Tuning a nanobody against a 4'-phosphopantetheinyl transferase

The target is a 4'-phosphopantetheinyl transferase from Hyphomicrobiales: MWERVVEVTAIFPGDTQVYLAQIGPPAPSLAEMSILSIEERTRAGVFELPFLRSRFVWRRVLLRTVIAARLGCRPDEVDLRSSSMGRPFVAGAEVDFSMSHSRDVALITVTSGCGRIGVDVEAVLPIPDQEQIAEVAFTTQERRELRRYDLSSEAFYRIWTCKEACLKAIGTGFQLDPRAVEIGIMDLAAPTVRRAPGSSRLSLMCFEPTNGYTAALALQPEE

The starting nanobody, numbered sequentially along its chain: DVQLVESGGGSVQAGGSLRLSCAASGKTSSILTYGWFRQAPGKEREGVAAGRTDSGDTYYADSVKGRFTVSLDNAENTVYLQMNSLKPEDTALYYCAATAIRLYGRILPDLFLYWGQGTQVTVSS

Computed backbone of the complex, before any changes:
């Protein structure tokens, strides 16, 4: 079973909404499976572990339900596709969305007519090889700031989720070096975008969607 | 602290199939993403496919979608790449790689910390 949480922010344009799902043990029924496309049902069949399959199905059902409500259609009518750069979109609609998940928690965000939105969520857990990961994924300034927080997992994931949300909002980020976006965490509660590719004008906020998790939301406005 | 050993490479005629395996050992519980990369002579190493251990999600380069399938056996710490309908363009040294971060289709070599030694795949016309 999954839970829906009402929007966690009202400061972004386009009537932006963020949904939290904590996906529980009950397996999806035939009704939930019928909402998915043939491609999505085929992908579900590839999972060998039942709990991973269940999480995948519930995330796709939630995604379709949220988008369908925006469009005034049935969830099974939502035409989800991927761009040539791998970014998912809704065919024939002026909505943008982003989804992220970590363990049994998922976030889905949807916005209309204002640009590209990105969301990222991570469980705040100890990170093996944290310094090695930071060397390849973080800028020198980010690593300096991380060390000032004694390499805490909270500080690490605050940088990481903000970078990932920004990269998703930029929309070409699947091929973009994560160090091209530089996040400042001088105030851990209010991260900033210090540098981003090109003329990007990113809005960024961070939040705690549920206990033990950190998340970030970013918007790249339309030009 | 993670060791990766690829196997299953070889020579095959165009249209054939091969299945690569990558056995992981060491501190594998920290691994959140496994990836397959390939490098042809004179070319840069490129991402082919990836799988997340925490969700089971898989990602593929456009050039291999529909032909290649990645799968994970978390109990055996083994990742597989099933390659069907092989083309001469698929000839390359194939690498298994792993990282301790969650990736969403970003199959870039710089994001992977641990690497196997590679296994050769040769597809003749």
């Amino acid at each position: 079973m999954w839970e829906r949480v009402v929007e966690v922010t009202a400061i972004f344009p386009g009537d932006t909404q963020v949904y939290l799902a904590q996906i529980g043990p009950p397996a999806p029924s035939l009704a939930e499976m019928s909402i998915l496309s043939i491609e999505e049902r085929t992908r579900a069949g590839v999972f060998e572990l039942p709990f991973l399959r269940s999480r995948f199905v519930w995330r796709r059902v939630l995604l379709r339900t949220v988008i369908a409500a925006r469009l005034g259609c049935r969830p099974d009518e939502v035409d989800l596709r991927s761009s040539s750069m791998g970014r998912p979109f809704v065919a024939g609609a002026e909505v943008d969305f982003s989804m992220s998940h970590s363990r049994d928690v998922a976030l889905i965000t949807v916005t209309s007519g204002c640009g590209r939105i990105g969301v990222d969520v991570e469980a705040v857990l100890p990170i093996p090889d944290q310094e090695q990961i930071a060397e390849v994924a973080f800028t020198t300034q980010e690593r300096r700031e991380l060390r000032r927080y004694d390499l805490s997992s909270e500080a690490f994931y605050r940088i990481w989720t903000c970078k990932e949300a920004c990269l998703k909002a930029i929309g070409t980020g699947f091929q973009l070096d994560p160090r091209a976006v530089e996040i400042g965490i001088m105030d851990l509660a209010a991260p900033t975008v210090r540098r981003a590719p090109g003329s990007s004008r990113l809005s960024l906020m961070c939040f705690e969607p549920t206990n033990g998790y950190t998340a970030a939301l970013a918007l790249q406005p339309e030009e | 602290d993670v060791q990766l050993v690829e196997s299953g490479g070889g020579s095959v005629q165009a249209g054939g199939s091969l299945r690569l395996s990558c056995a992981a050992s060491g501190k594998t519980s920290s691994i959140l993403t496994y990836g397959w990369f390939r490098q042809a002579p004179g070319k840069e190493r490129e991402g082919v496919a990836a799988g997340r251990t925490d969700s089971g999600d898989t990602y593929y380069a456009d050039s291999v979608k529909g032909r290649f399938t990645v799968s994970l056996d978390n109990a055996e710490n083994t990742v597989y790449l099933q390659m069907n309908s092989l083309k001469p363009e698929d000839t390359a040294l194939y690498y298994c790689a792993a990282t301790a971060i969650r990736l969403y289709g970003r199959i870039l070599p710089d994001l992977f910390l641990y690497w196997g030694q590679g296994t050769q795949v040769t597809v003749s016309s």

Nothing here is measured: all structures and binding effects are computational predictions.

1. G56D, in the nanobody's CDR2, is predicted to leave the stability of the complex about the same. The glycine only grazes target F47 and L52, while the aspartate rests against target R43, F47 and F56 and forms a salt bridge with R43. The cost of taking a charge out of water may cancel the gain. The starting design remains the reference, the best design so far and the one on which each substitution is made.

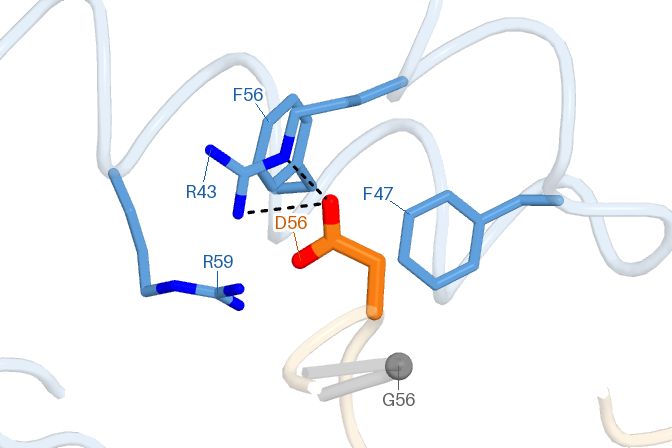
G56D near target R43, F47, F56 and R59, with the old binder overlaid on the new pose, the old side chain gray, the new one orange and target residues blue. The close-ups each come from a single predicted structure, whose polar contacts are dashed; some don't hold up in repeat predictions, and the text doesn't count them.

2. L113A, in CDR3, is predicted to destabilize the complex greatly. The leucine lies against target D129, Q132 and I133, where a loop meets a helix. With alanine, the nanobody cannot be placed reliably, so the substitution is dropped. A methyl group is probably too short to cover this patch.

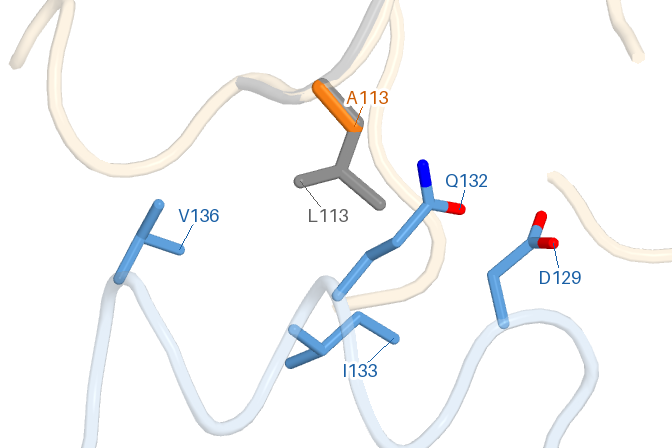
L113A overlaid on the earlier pose, beside target D129, Q132, I133 and V136.

3. For D57Q in CDR2, the prediction is a much less stable complex. The aspartate forms a salt bridge with R59 on a target helix, and the glutamine variant has no dependable bound structure. Glutamine is longer and neutral, so losing the charge pair is a plausible cause. D57 stays.

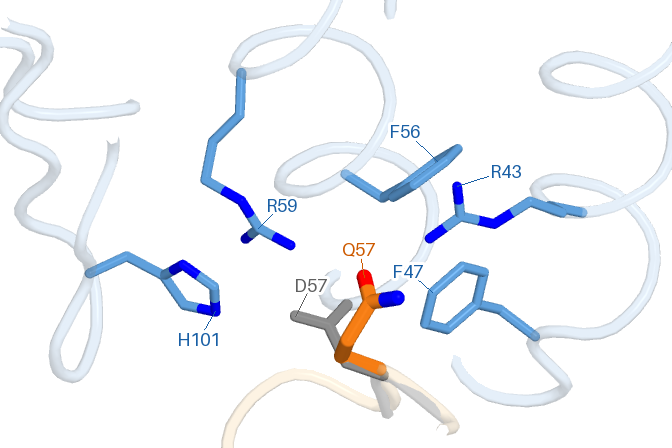
D57Q on the earlier pose, among target R43, F47, F56, R59 and H101.

4. S55A, also in CDR2, makes no appreciable difference to predicted stability. The serine only brushes target F47, L52, R59 and H101, and the alanine hydrogen-bonds to R59 through its backbone. The serine hydroxyl appears to contribute little. The reference is unchanged.

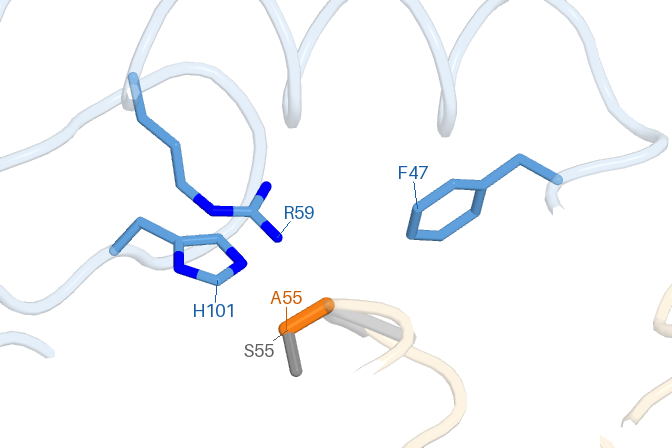
S55A near target F47, R59 and H101, with the old binder overlaid on the new pose.

5. I101F puts an aromatic ring in CDR3 and is predicted to destabilize the complex severely. The isoleucine nestles against I133 and W160, hydrophobic residues on the target's helices. Phenylalanine is hydrophobic too, but yields no trustworthy binding geometry, perhaps because a flat ring fits poorly where a branched chain sat. It is not kept.

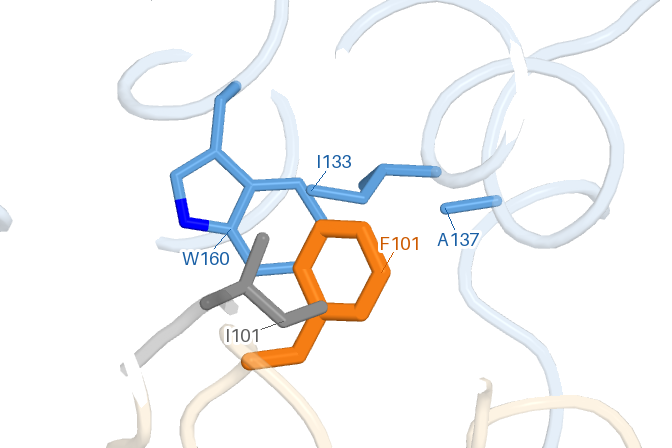
I101F beside target I133, A137 and W160.

6. With Y114N in CDR3, the complex is predicted to be about as stable as before. The tyrosine hydrogen-bonds to target D129, whereas the shorter asparagine makes no lasting contact with the target. That bond seems dispensable, possibly because water can replace it. The reference retains Y114.

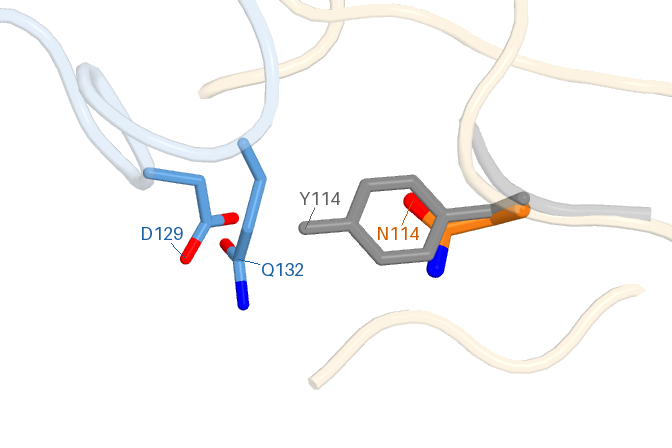
Y114N beside target D129 and Q132.

7. The CDR2 substitution D54T is predicted to destabilize the complex. The aspartate makes only glancing contact with target L52 and R55, yet the threonine variant's position on the target is uncertain. The contacts do not explain this result, and D54 stays.

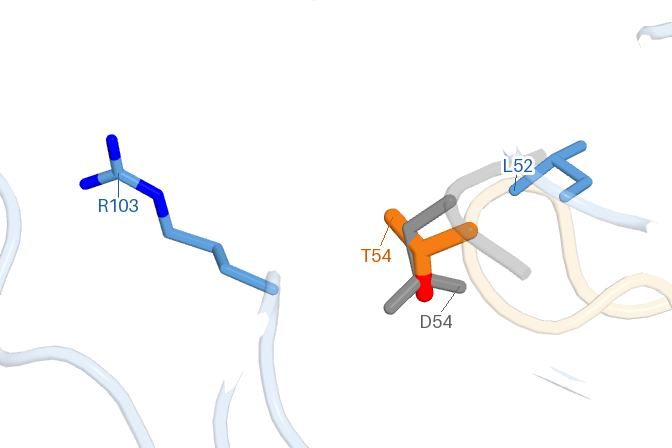
D54T near target L52 and R103.

8. D57I makes this CDR2 position hydrophobic, and strong destabilization is predicted. Isoleucine cannot reproduce the salt bridge to target R59, and no reliable bound arrangement emerges. Together with step 3, this suggests that the negative charge matters, since neither a polar nor a nonpolar neutral residue replaces it. The reference keeps its aspartate.

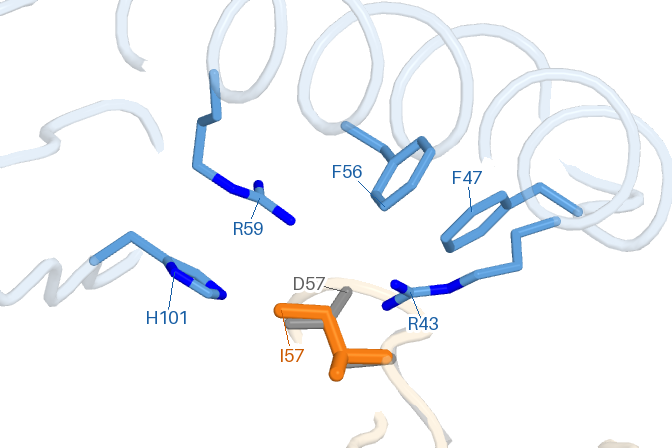
D57I on the earlier pose, among target R43, F47, F56, R59 and H101.

9. L113N, in CDR3, is predicted to leave the complex far less stable. Asparagine is closer to leucine in size than alanine is, but again the nanobody cannot be positioned with confidence. The leucine's fit against target D129, Q132 and I133 probably depends on both bulk and a nonpolar surface. L113 is retained.

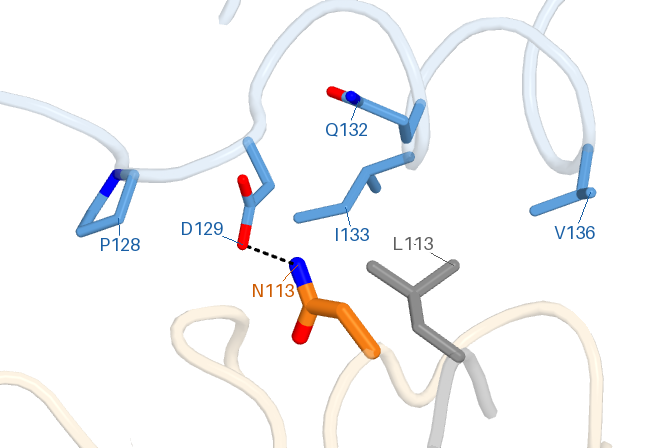
L113N beside target P128, D129, Q132, I133 and V136.

10. L111I swaps a CDR3 leucine for its isomer and is predicted to destabilize the complex sharply. The leucine sits against P178 of the target, while the variant's binding mode is unresolved. Isoleucine branches closer to the backbone, which may spoil that fit or alter the shape of CDR3. The substitution is discarded.

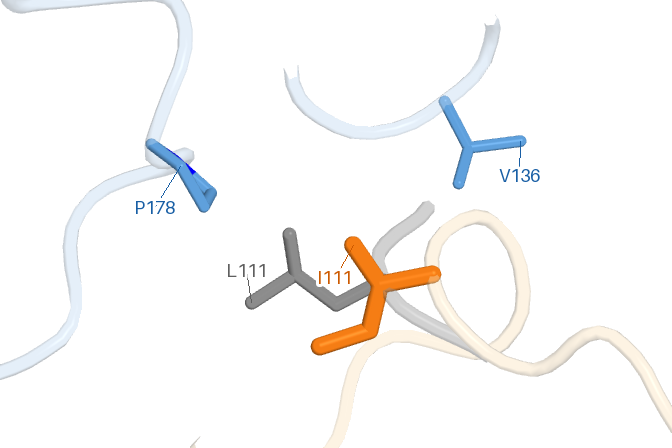
L111I near target V136 and P178.

11. Y104E, in CDR3, is predicted to stabilize the complex greatly. The tyrosine hydrogen-bonds to target S100 and the backbone of H101, and leans on target K168. Glutamate gives up those hydrogen bonds and forms a salt bridge with K168. It also comes close to the like-charged target D120, but the attraction to the lysine apparently outweighs these costs. This variant becomes the reference.

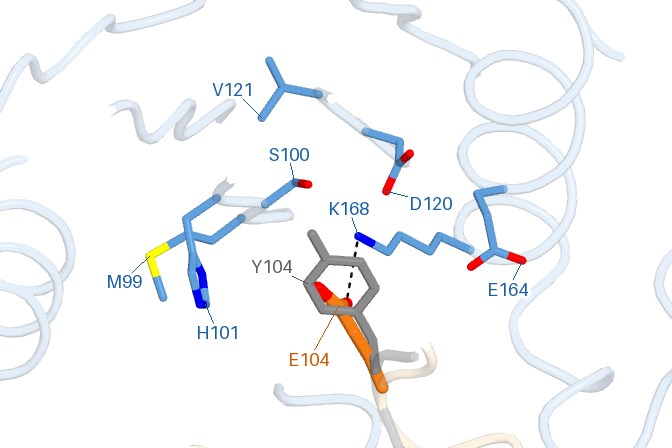
Y104E among target S100, H101, D120, E164 and K168.

12. I101W, made in the CDR3 that now carries E104, is predicted to destabilize the complex. Tryptophan keeps the contact with target W160 and reaches A137 and P178, but loses the isoleucine's contact with target I133. The broad ring seems to suit this site less well than a compact aliphatic chain. The penalty is milder than for I101F, although the two were made on different references. I101 stays.

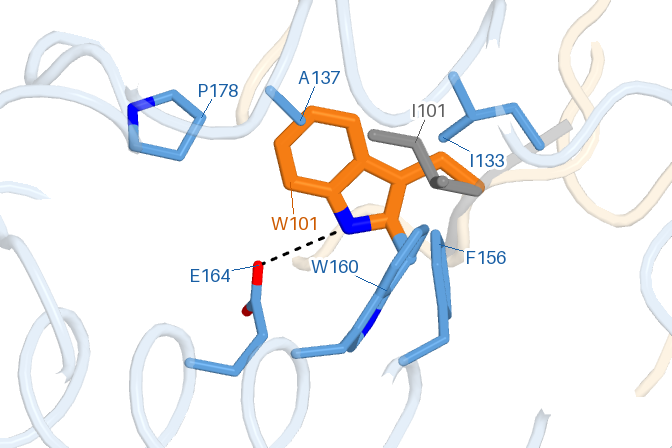
I101W among target I133, A137, F156, W160 and P178.

13. E104R reverses a charge in CDR3, and the predicted result is a large destabilization. The glutamate's salt bridge to target K168 is no longer possible, and no convincing bound structure is found. Repulsion from that lysine and the bulk of arginine could both contribute. The reference keeps E104.

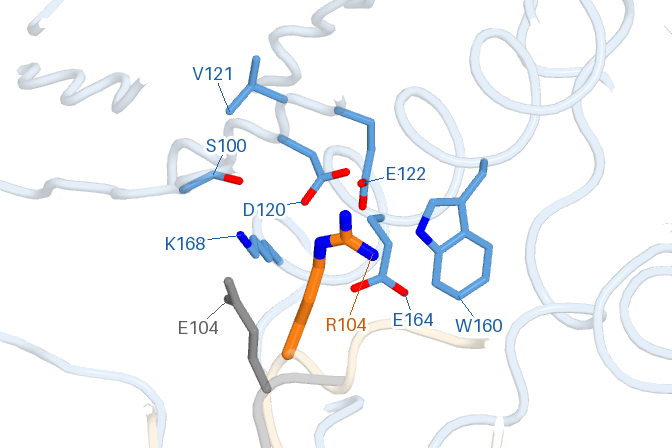
E104R overlaid on the earlier pose, near target D120, E122, W160, E164 and K168.

14. D110Q removes a charge from CDR3 and is predicted to stabilize the complex. The aspartate sits close to D177 in a target loop, putting negative charges side by side. Glutamine instead hydrogen-bonds to D177, so a likely repulsion becomes a favorable polar contact. The design with both Y104E and D110Q is now the reference.

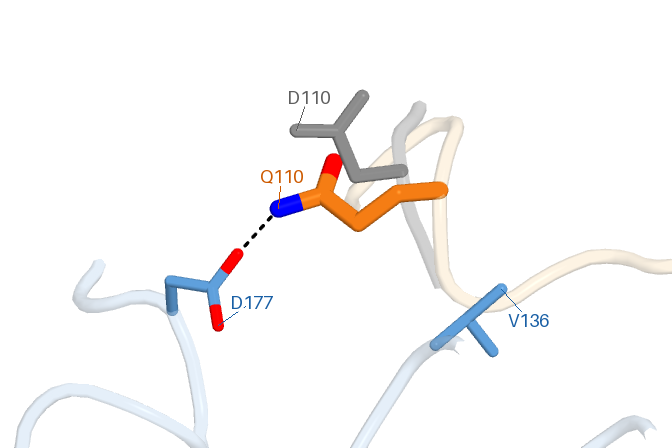
D110Q beside target V136 and D177.

15. With E104K in CDR3, the complex is predicted to lose stability. In place of the glutamate's bridge to target K168, the lysine forms salt bridges with target D120 and E122, hydrogen-bonds to the V121 backbone and rests against E164. Elsewhere, however, nanobody L103 loses contact with target W160, and nanobody R106 with target P178. The new charge pairs may come at the expense of the rest of the loop's fit. The substitution is not carried forward.

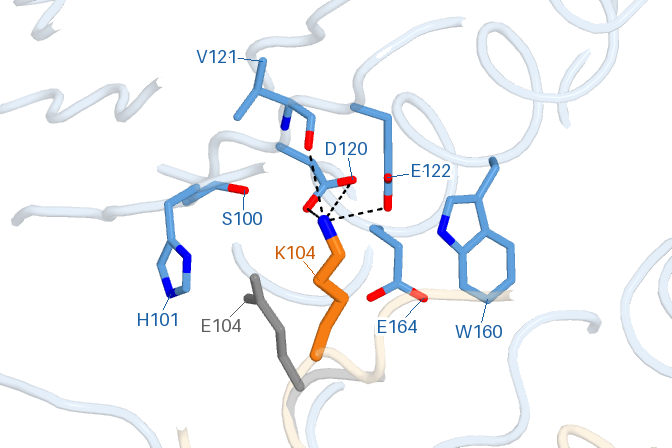
E104K among target D120, V121, E122, W160 and E164.

16. I101N makes this CDR3 position polar and is predicted to destabilize the complex. In the current reference, the isoleucine touches target I133, F156 and W160, while asparagine keeps only I133 and W160. Nanobody R52 also loses its hydrogen bond to the target H101 backbone, and nanobody L103 and L113 lose contact with target W160 and I133, respectively. An amide probably anchors the loop poorly on this hydrophobic patch. The reference stands.

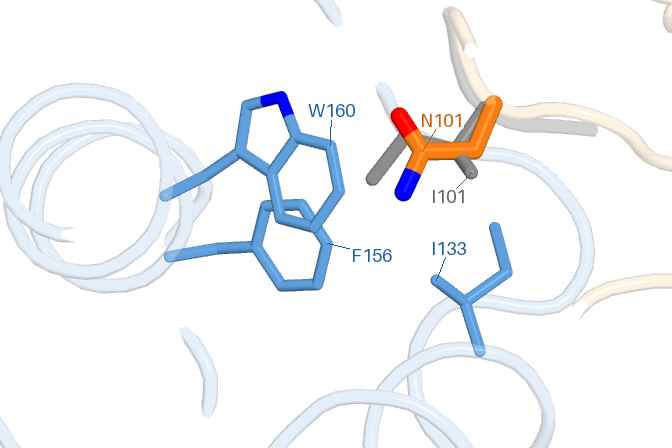
I101N beside target I133, F156 and W160.

17. E104Y restores the original CDR3 tyrosine, now alongside Q110, and is predicted to destabilize the complex greatly. The ring lies against target K168 and F174 but cannot form the salt bridge. Nanobody A100 gains contact with target I133, while nanobody R52, L103 and R106 lose their respective contacts with the target's H101 backbone, W160 and L167. This mirrors step 11 and supports the value of glutamate here, so E104 stays.

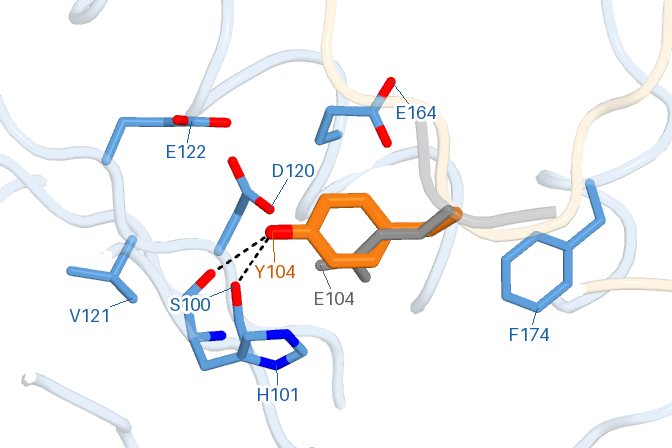
E104Y among target S100, H101, D120, E122, E164 and F174.

The best design overall carries Y104E and D110Q. It is predicted to form a far more stable complex than the starting nanobody, with a confidently modelled interface.

Its sequence: DVQLVESGGGSVQAGGSLRLSCAASGKTSSILTYGWFRQAPGKEREGVAAGRTDSGDTYYADSVKGRFTVSLDNAENTVYLQMNSLKPEDTALYYCAATAIRLEGRILPQLFLYWGQGTQVTVSS

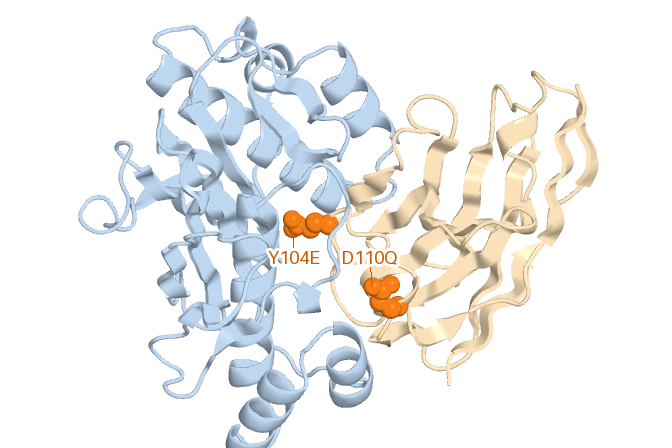
The whole final complex, with the target pale blue, the nanobody pale orange and the side chains from Y104E and D110Q as orange spheres.

The predictions favor a binder that grips this target mainly through CDR3, with support from CDR2, and matches its charges site by site. That means glutamate at nanobody position 104 facing target K168, aspartate at 57 facing target R59, and a neutral hydrogen-bonding glutamine at 110 beside target D177. Nanobody R102 and R106 also form salt bridges, with target E122 and E164 respectively, although no step tests them.

The favored hydrophobic contacts are aliphatic and appear sensitive to shape: nanobody I101 against target I133, F156 and W160, nanobody L111 against target P178, and nanobody L113 against target D129, Q132 and I133. Nanobody positions 55, 56 and 114 each tolerate the one substitution tried, while D54 is preferred to threonine for reasons that remain unclear.

On the binder, the predictions argue against neutralizing D57, placing an aromatic ring or an amide at 101, moving the branch at 111, and making 113 small or polar. They also disfavor tyrosine or a positive charge at 104, and aspartate at 110. A new salt bridge does not by itself guarantee better predicted binding, so judge each one together with what happens to the packing around it.